Mutations in a nanobody designed against a Bacteroidaceae glycosyltransferase

The starting design is a 120-residue nanobody that sits with its CDR3 loop along a strand of the target, a glycosyltransferase family 2 protein from Bacteroidaceae. Nothing here is measured; all structures and outcomes are computed predictions.

Target sequence: MNTPLVSIIIPAYNATEYIEAMLDCIIGQTYKNIEVILINDGSTDDTLDKIQKYASLDSRIVVLDVPNGGVSHARNLGIKRAKEENLLFFFDSDDIVDAYAVEHCINYMASNHTPCGHLWV

Starting design: QVQLQESGGGLVQAGGSLRLSCAASGSNMEIFFDDWDRQAPGKQRELVATIRPNGSTSYADSVKGRFTISRDNAKNTVYLQMNSLKPEDTAVYYCNAWLEGGKPILKGYWGQGTQVTVSS

Modelled complex:
Amino acid sequence: MNTPLVSIIIPAYNATEYIEAMLDCIIGQTYKNIEVILINDGSTDDTLDKIQKYASLDSRIVVLDVPNGGVSHARNLGIKRAKEENLLFFFDSDDIVDAYAVEHCINYMASNHTPCGHLWV
Amino acid sequence: QVQLQESGGGLVQAGGSLRLSCAASGSNMEIFFDDWDRQAPGKQRELVATIRPNGSTSYADSVKGRFTISRDNAKNTVYLQMNSLKPEDTAVYYCNAWLEGGKPILKGYWGQGTQVTVSS
Repeated sequence: MNTPLVSIIIPAYNATEYIEAMLDCIIGQTYKNIEVILINDGSTDDTLDKIQKYASLDSRIVVLDVPNGGVSHARNLGIKRAKEENLLFFFDSDDIVDAYAVEHCINYMASNHTPCGHLWV
Repeated sequence: QVQLQESGGGLVQAGGSLRLSCAASGSNMEIFFDDWDRQAPGKQRELVATIRPNGSTSYADSVKGRFTISRDNAKNTVYLQMNSLKPEDTAVYYCNAWLEGGKPILKGYWGQGTQVTVSS
């Protein structure tokens, strides 16, 4: 079965309370062929320090460290960074998802030819 | 410390032209210019033009055929040539660039912007 690369776009702004739990969910996904594009949208707390630690431990994670421009601008930077042909998943920095979330969405789409809630093409 | 300084804005009548410049300073590390964006009062920031590392360019539909992005790596400068200007081009224009050093962190920079005002 083909396992296309999935780009996971996560904007983060002052997310110190939530970001570690969210990233634990993402790195623990059963679907392994992912890139994680984290956009530190000019956080003023220790969000960047936490994101940087995760990125040093998991080579699938890349961080865009930018001046604050708002969530829509941050999301667009992530979209631009992702490879054009990748399937896109969007998560907020405070989302909690089970370990099968990406795999199930990909399998559902392949079986039914319909997108699922987090997927964007 | 990278700093980007935009210049070349001003007041111009509709149909006129301006050339914006964005000069980078403060780092020996390789800088990659990326975009010109603009923001009109009360509107969201909008992508205007992109130049990629391989030199290819792309443009917003509203500016295709009128605007040209280019760069001069020897001068650490990116340009936006704006022809056939319209009042709806009135905005603050920003350039951006990246320090592409090591994974996993890419630092992005924007300048403070230069005002372009197009009168009818």

Numbering is sequential along each chain and follows no antibody scheme. CDR3 residues P104, L106 and G108 form backbone hydrogen bonds with target V63 and D65, much as neighbouring strands pair in a sheet. Around this pairing, binder P104 rests against target A55, I105 against Q52 and V63, and W98 against L64 and V66. In CDR1, D34 and D35 form salt bridges with K80 on a target helix, while framework residues R45 and W110 meet target H73.

Trial 1. D34M, E100P and G101I together are predicted to impair binding. Methionine cannot keep the salt bridge from binder D34 to target K80, while the two CDR3 positions have no stable contact to lose. The variant's placement is uncertain, and either the lost charge or a stiffer loop could be responsible.

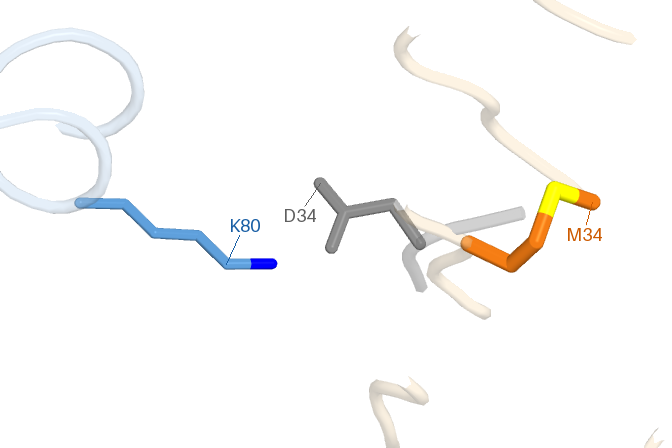
D34M near target K80, with the variant laid onto the earlier pose; the old side chain is gray, the new one orange and the target's residues blue. In every panel, a dashed line is a polar contact in that particular model; some don't hold up in repeat predictions, and the text doesn't count them.

Trial 2. I105Y is predicted to improve binding and becomes the current lead. Tyrosine keeps the isoleucine's contacts with target Q52 and V63, and also lies against D65 and hydrogen-bonds to it. A broad ring with a polar tip appears to suit this partly nonpolar, partly charged patch.

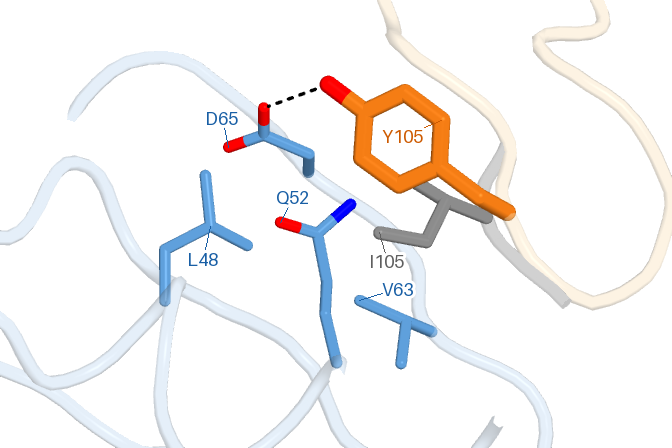
I105Y with target L48, Q52, V63 and D65.

Trial 3. Y105H is predicted to impair binding severely. The model no longer places the nanobody reliably. Histidine is also aromatic, but it is shorter and may be unable to span target Q52, V63 and D65 as tyrosine does.

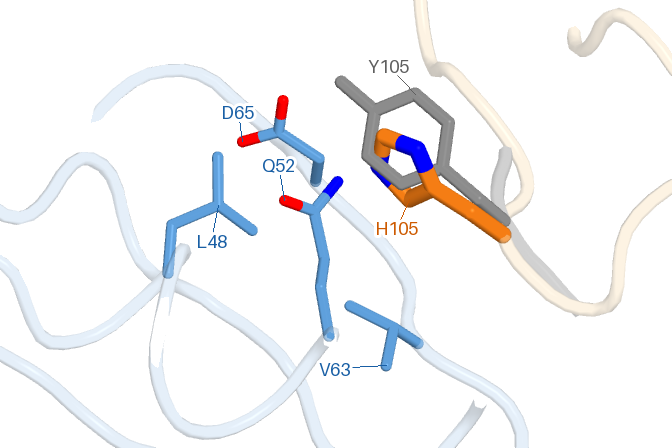
Y105H beside target L48, Q52, V63 and D65.

Trial 4. With D34E, Y105L and G108A, predicted binding is greatly impaired. Glutamate lengthens the acid paired with target K80 and R81, leucine lacks the hydroxyl for target D65, and alanine adds a methyl group where the backbones meet. No dependable complex emerges to separate these effects.

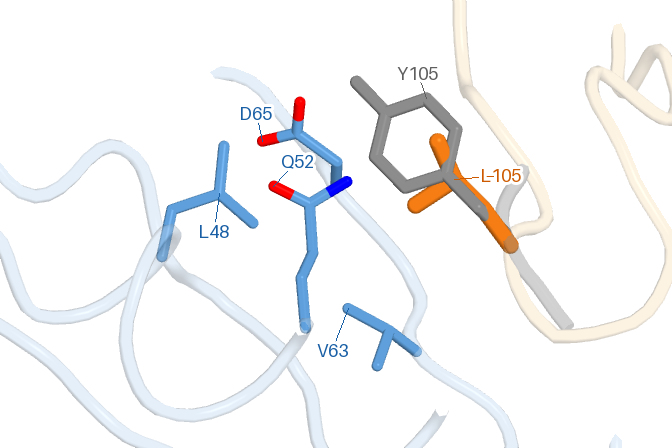
Y105L among target L48, Q52, V63 and D65.

Trial 5. Combining D35E, K107R and G108E is predicted to impair binding sharply. In the current lead, binder D35 forms a salt bridge with target K80, and binder K107 with target D65. Both mutations preserve charge, which casts suspicion on G108E, an acid introduced beside the acidic D65. The pose is too uncertain to confirm this.

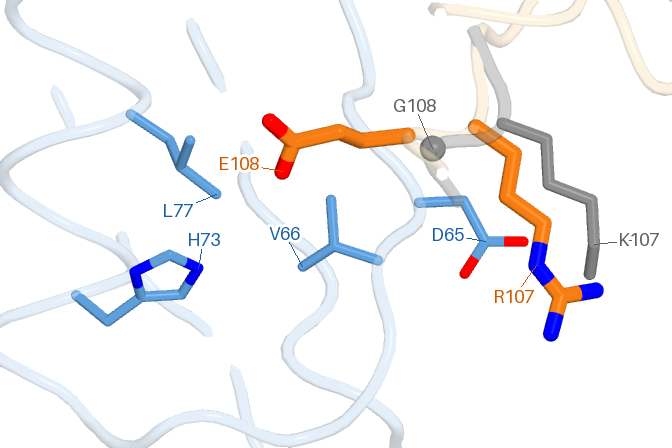
G108E and K107R with target D65, V66, H73 and L77.

Trial 6. D35E, Y105Q and K107D strongly impair predicted binding. The binder loses the ring lying on target V63 and gains a negative charge at a position facing target D65. Poorer packing and repulsion are both plausible, although the new contacts cannot be assigned.

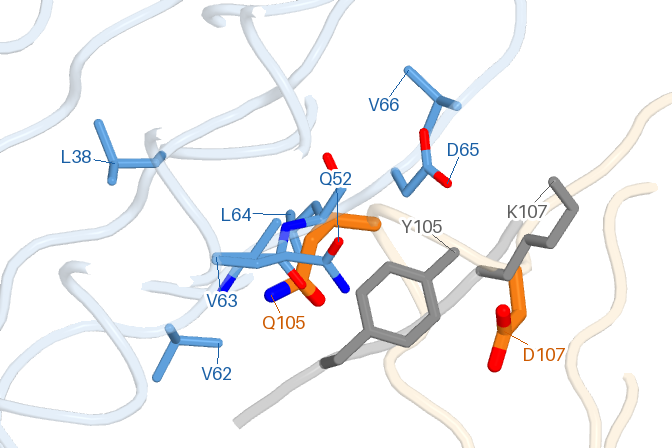
Y105Q and K107D laid onto the earlier pose, near target Q52 and V62 to V66.

Trial 7. For L106T, K107T and G108P, the prediction is a large impairment of binding. The mutations fall in the segment paired with target V63 and D65, and the variant finds no well-defined position. Proline restricts the backbone and has no amide hydrogen to donate, so it may disrupt the pairing. Threonine also offers target L64 less nonpolar surface than leucine.

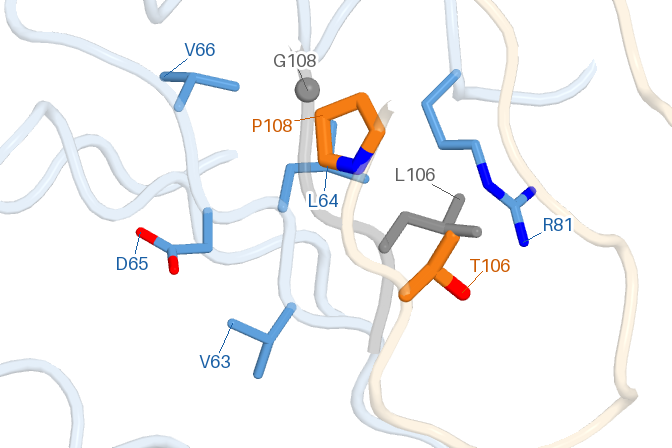
L106T and G108P with target V63 to V66 and R81.

Trial 8. M29S, F32E and P104R are predicted to improve binding, and all three join Y105 in the current lead. Like the proline, R104 contacts target I61 and V62 and keeps the backbone bond to V63. It adds hydrogen bonds to the target backbone at A55, S59 and I61, a role suited to arginine's long reach and multiple donors. CDR1 positions 29 and 32 make no lasting contact before or after, so R104 is the likeliest contributor, though it is not tested alone.

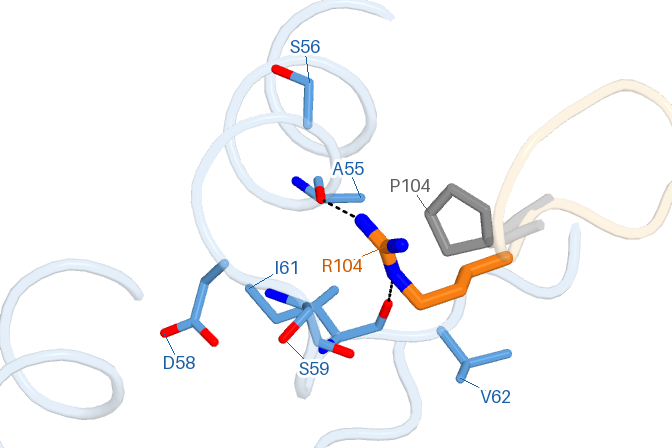
P104R with target A55, S56, D58, S59, I61 and V62.

Trial 9. L106Q, K107Q and G108I are predicted to impair binding substantially. The backbone bonds survive, but Q107 only grazes target D65, and I108 meets target V66 while binder W98 and W110 lose it. The added bulk may displace these tryptophans, and polar Q106 may be a poorer partner for target L64. New framework contacts with target H73 do not compensate.

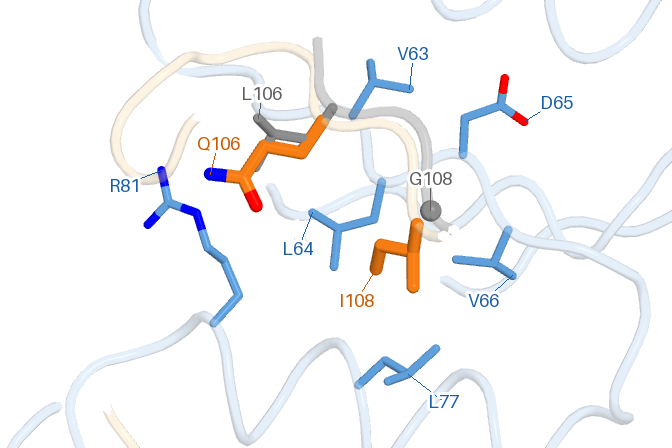
L106Q and G108I with target V63 to V66, L77 and R81.

Trial 10. Introducing R104M, Y105D and G108N greatly impairs predicted binding. Methionine cannot reproduce the arginine's side-chain hydrogen bonds, and aspartate puts a like charge where tyrosine bonds to target D65. These explanations are tentative because the modelled complex is unreliable.

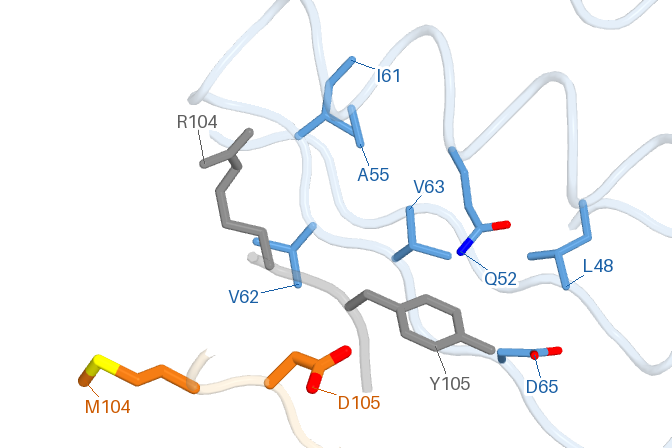
R104M and Y105D laid onto the earlier pose, near target Q52, A55, I61 to V63 and D65.

Trial 11. R104Y, K107T and G108K are predicted to impair binding. Y104 leans on target Q52, A55 and S56 without the arginine's hydrogen bonds, and T107 hardly reaches target D65. K108 loses the backbone bond to D65 and lies near the like-charged target K80. Binder Y105 also loses its bond to D65, suggesting a loosened loop that a new salt bridge from binder E32 to target R81 cannot offset.

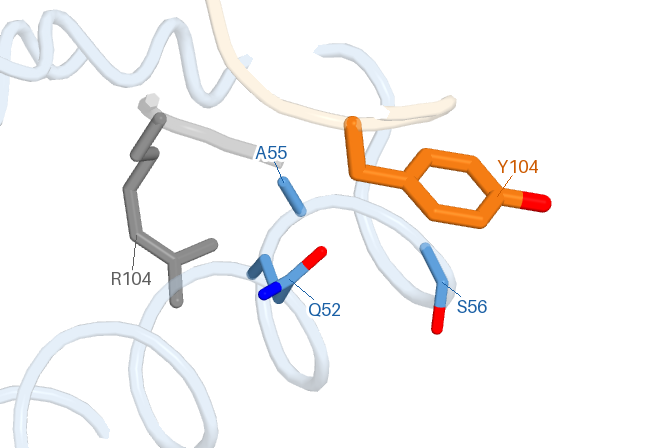
R104Y with target Q52, A55 and S56, the old binder laid onto the new pose.

Trial 12. L106I alone is predicted to impair binding. Isoleucine retains the backbone bonds and the contact with target L64, and also reaches target R81. Elsewhere, binder R104 loses its bond to target S59 and W110 leaves target L77, while binder D37 and R45 gain target H73 and E100 pairs with R81. This mixed exchange does not clearly explain the result.

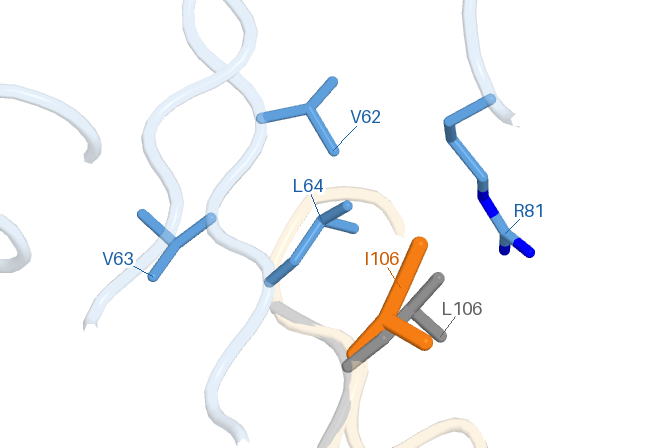
L106I with target V62, V63, L64 and R81.

Trial 13. D34S brings a large predicted impairment of binding. The salt bridge to target K80 disappears, and serine makes no consistent contact in its place. Binder F33 gains target K80 and R81, but K107 loses its salt bridge and W110 loses target V66 and P67. In this design, D34 may help hold the whole nanobody in position.

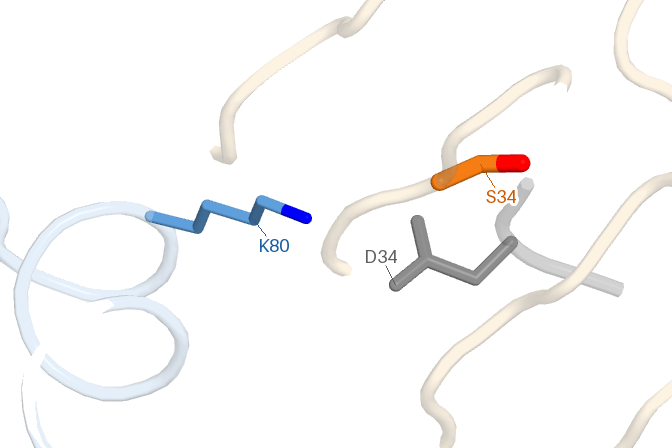
D34S beside target K80.

Trial 14. T50I, L106G and G108R are predicted to impair binding severely. T50, in CDR2, only brushes target K80 in the current lead, so the CDR3 mutations are likelier causes. They remove the side chain covering target L64 and add a bulky one where the backbone pairs with D65. The variant's own contacts are unresolved.

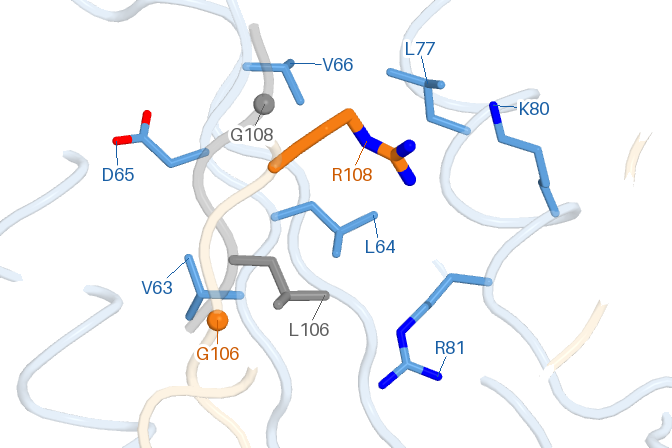
G108R and L106G with target V63 to V66, L77, K80 and R81.

Trial 15. With D34N, R104F and L106I, predicted binding is heavily impaired. Asparagine removes the charge facing target K80, phenylalanine lacks the arginine's hydrogen-bond donors, and L106I is unfavorable alone in trial 12. Any of them could contribute, and the model gives no trustworthy placement.

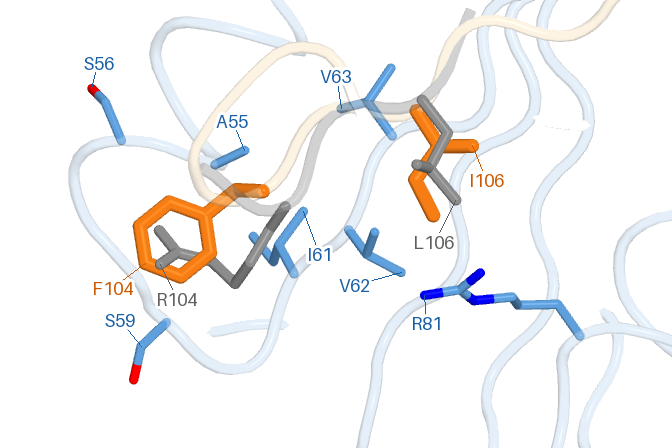
R104F and L106I near target A55, S59, I61 to V63 and R81.

Trial 16. F33W, W98Y and L106I are predicted to improve binding, and all three enter the current lead. W33 lies against target K80 and R81, where phenylalanine has no stable contact; its larger ring plausibly suits their long side chains. Y98 keeps target V66 and trades L64 for L77, and I106 again reaches R81. Binder T50 and R52 now engage target K80, while the D34 salt bridge is lost. Since L106I alone is unfavorable, the gain seems to require one or both aromatic mutations.

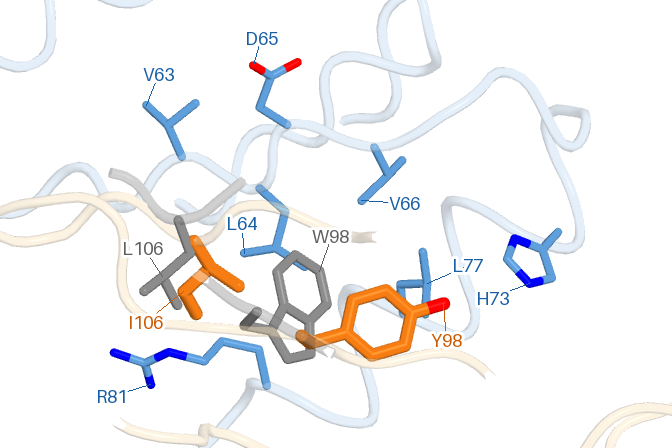
L106I and W98Y with target V63 to V66, H73, L77 and R81.

Trial 17. K107I leaves predicted binding essentially unchanged, and the current lead keeps its lysine. Isoleucine gives up the salt bridge and makes only glancing contact with target D65. That charge pair therefore appears to contribute little in this design.

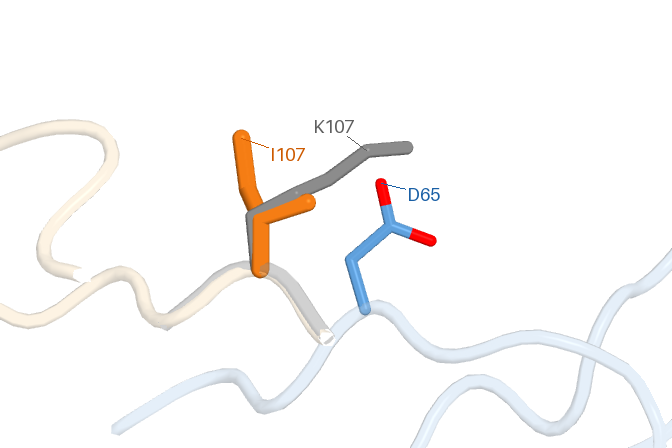
K107I beside target D65.

The best design overall is that of trial 16, which carries M29S, F32E, F33W, W98Y, P104R, I105Y and L106I. Its predicted binding is greatly improved over the start, and its interface is modelled with confidence.

Final design: QVQLQESGGGLVQAGGSLRLSCAASGSNSEIEWDDWDRQAPGKQRELVATIRPNGSTSYADSVKGRFTISRDNAKNTVYLQMNSLKPEDTAVYYCNAYLEGGKRYIKGYWGQGTQVTVSS

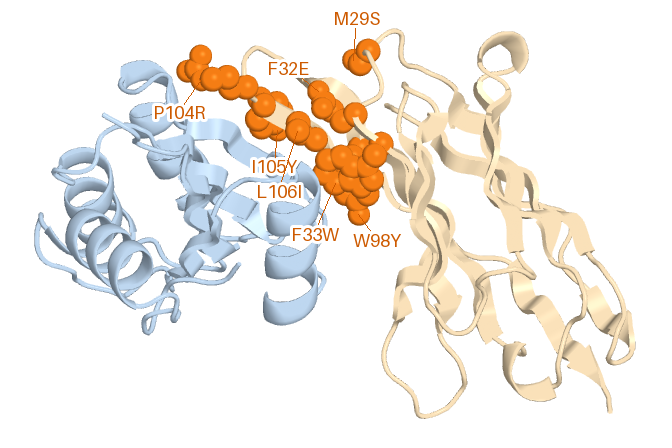
The final complex, with the target pale blue, the binder pale orange and the side chains that differ from the start as orange spheres.

The predictions favor a binder whose CDR3 backbone pairs with target V63 and D65 through positions 104, 106 and 108. Along this stretch they prefer arginine at 104 to bond with the target backbone, tyrosine at 105 to cover V63 and bond with D65, and a branched nonpolar residue at 106 against L64. Whether leucine or isoleucine does better depends on the surrounding mutations. Position 107 tolerates the loss of its charge to isoleucine.

Beside the strand, the favored design sets aromatic Y98 against target V66 and L77, and W110 against target P67 to G69 and H73. It surrounds target K80 with the acid D35, the ring of W33 and hydrogen bonds from T50 and R52. The predictions argue against shrinking binder Y105, and against removing the charge of D34, at least before the added K80 contacts are present. They also disfavor replacing R104, putting a polar residue or glycine at 106, and adding a side chain at G108, although those changes are tested only alongside other mutations.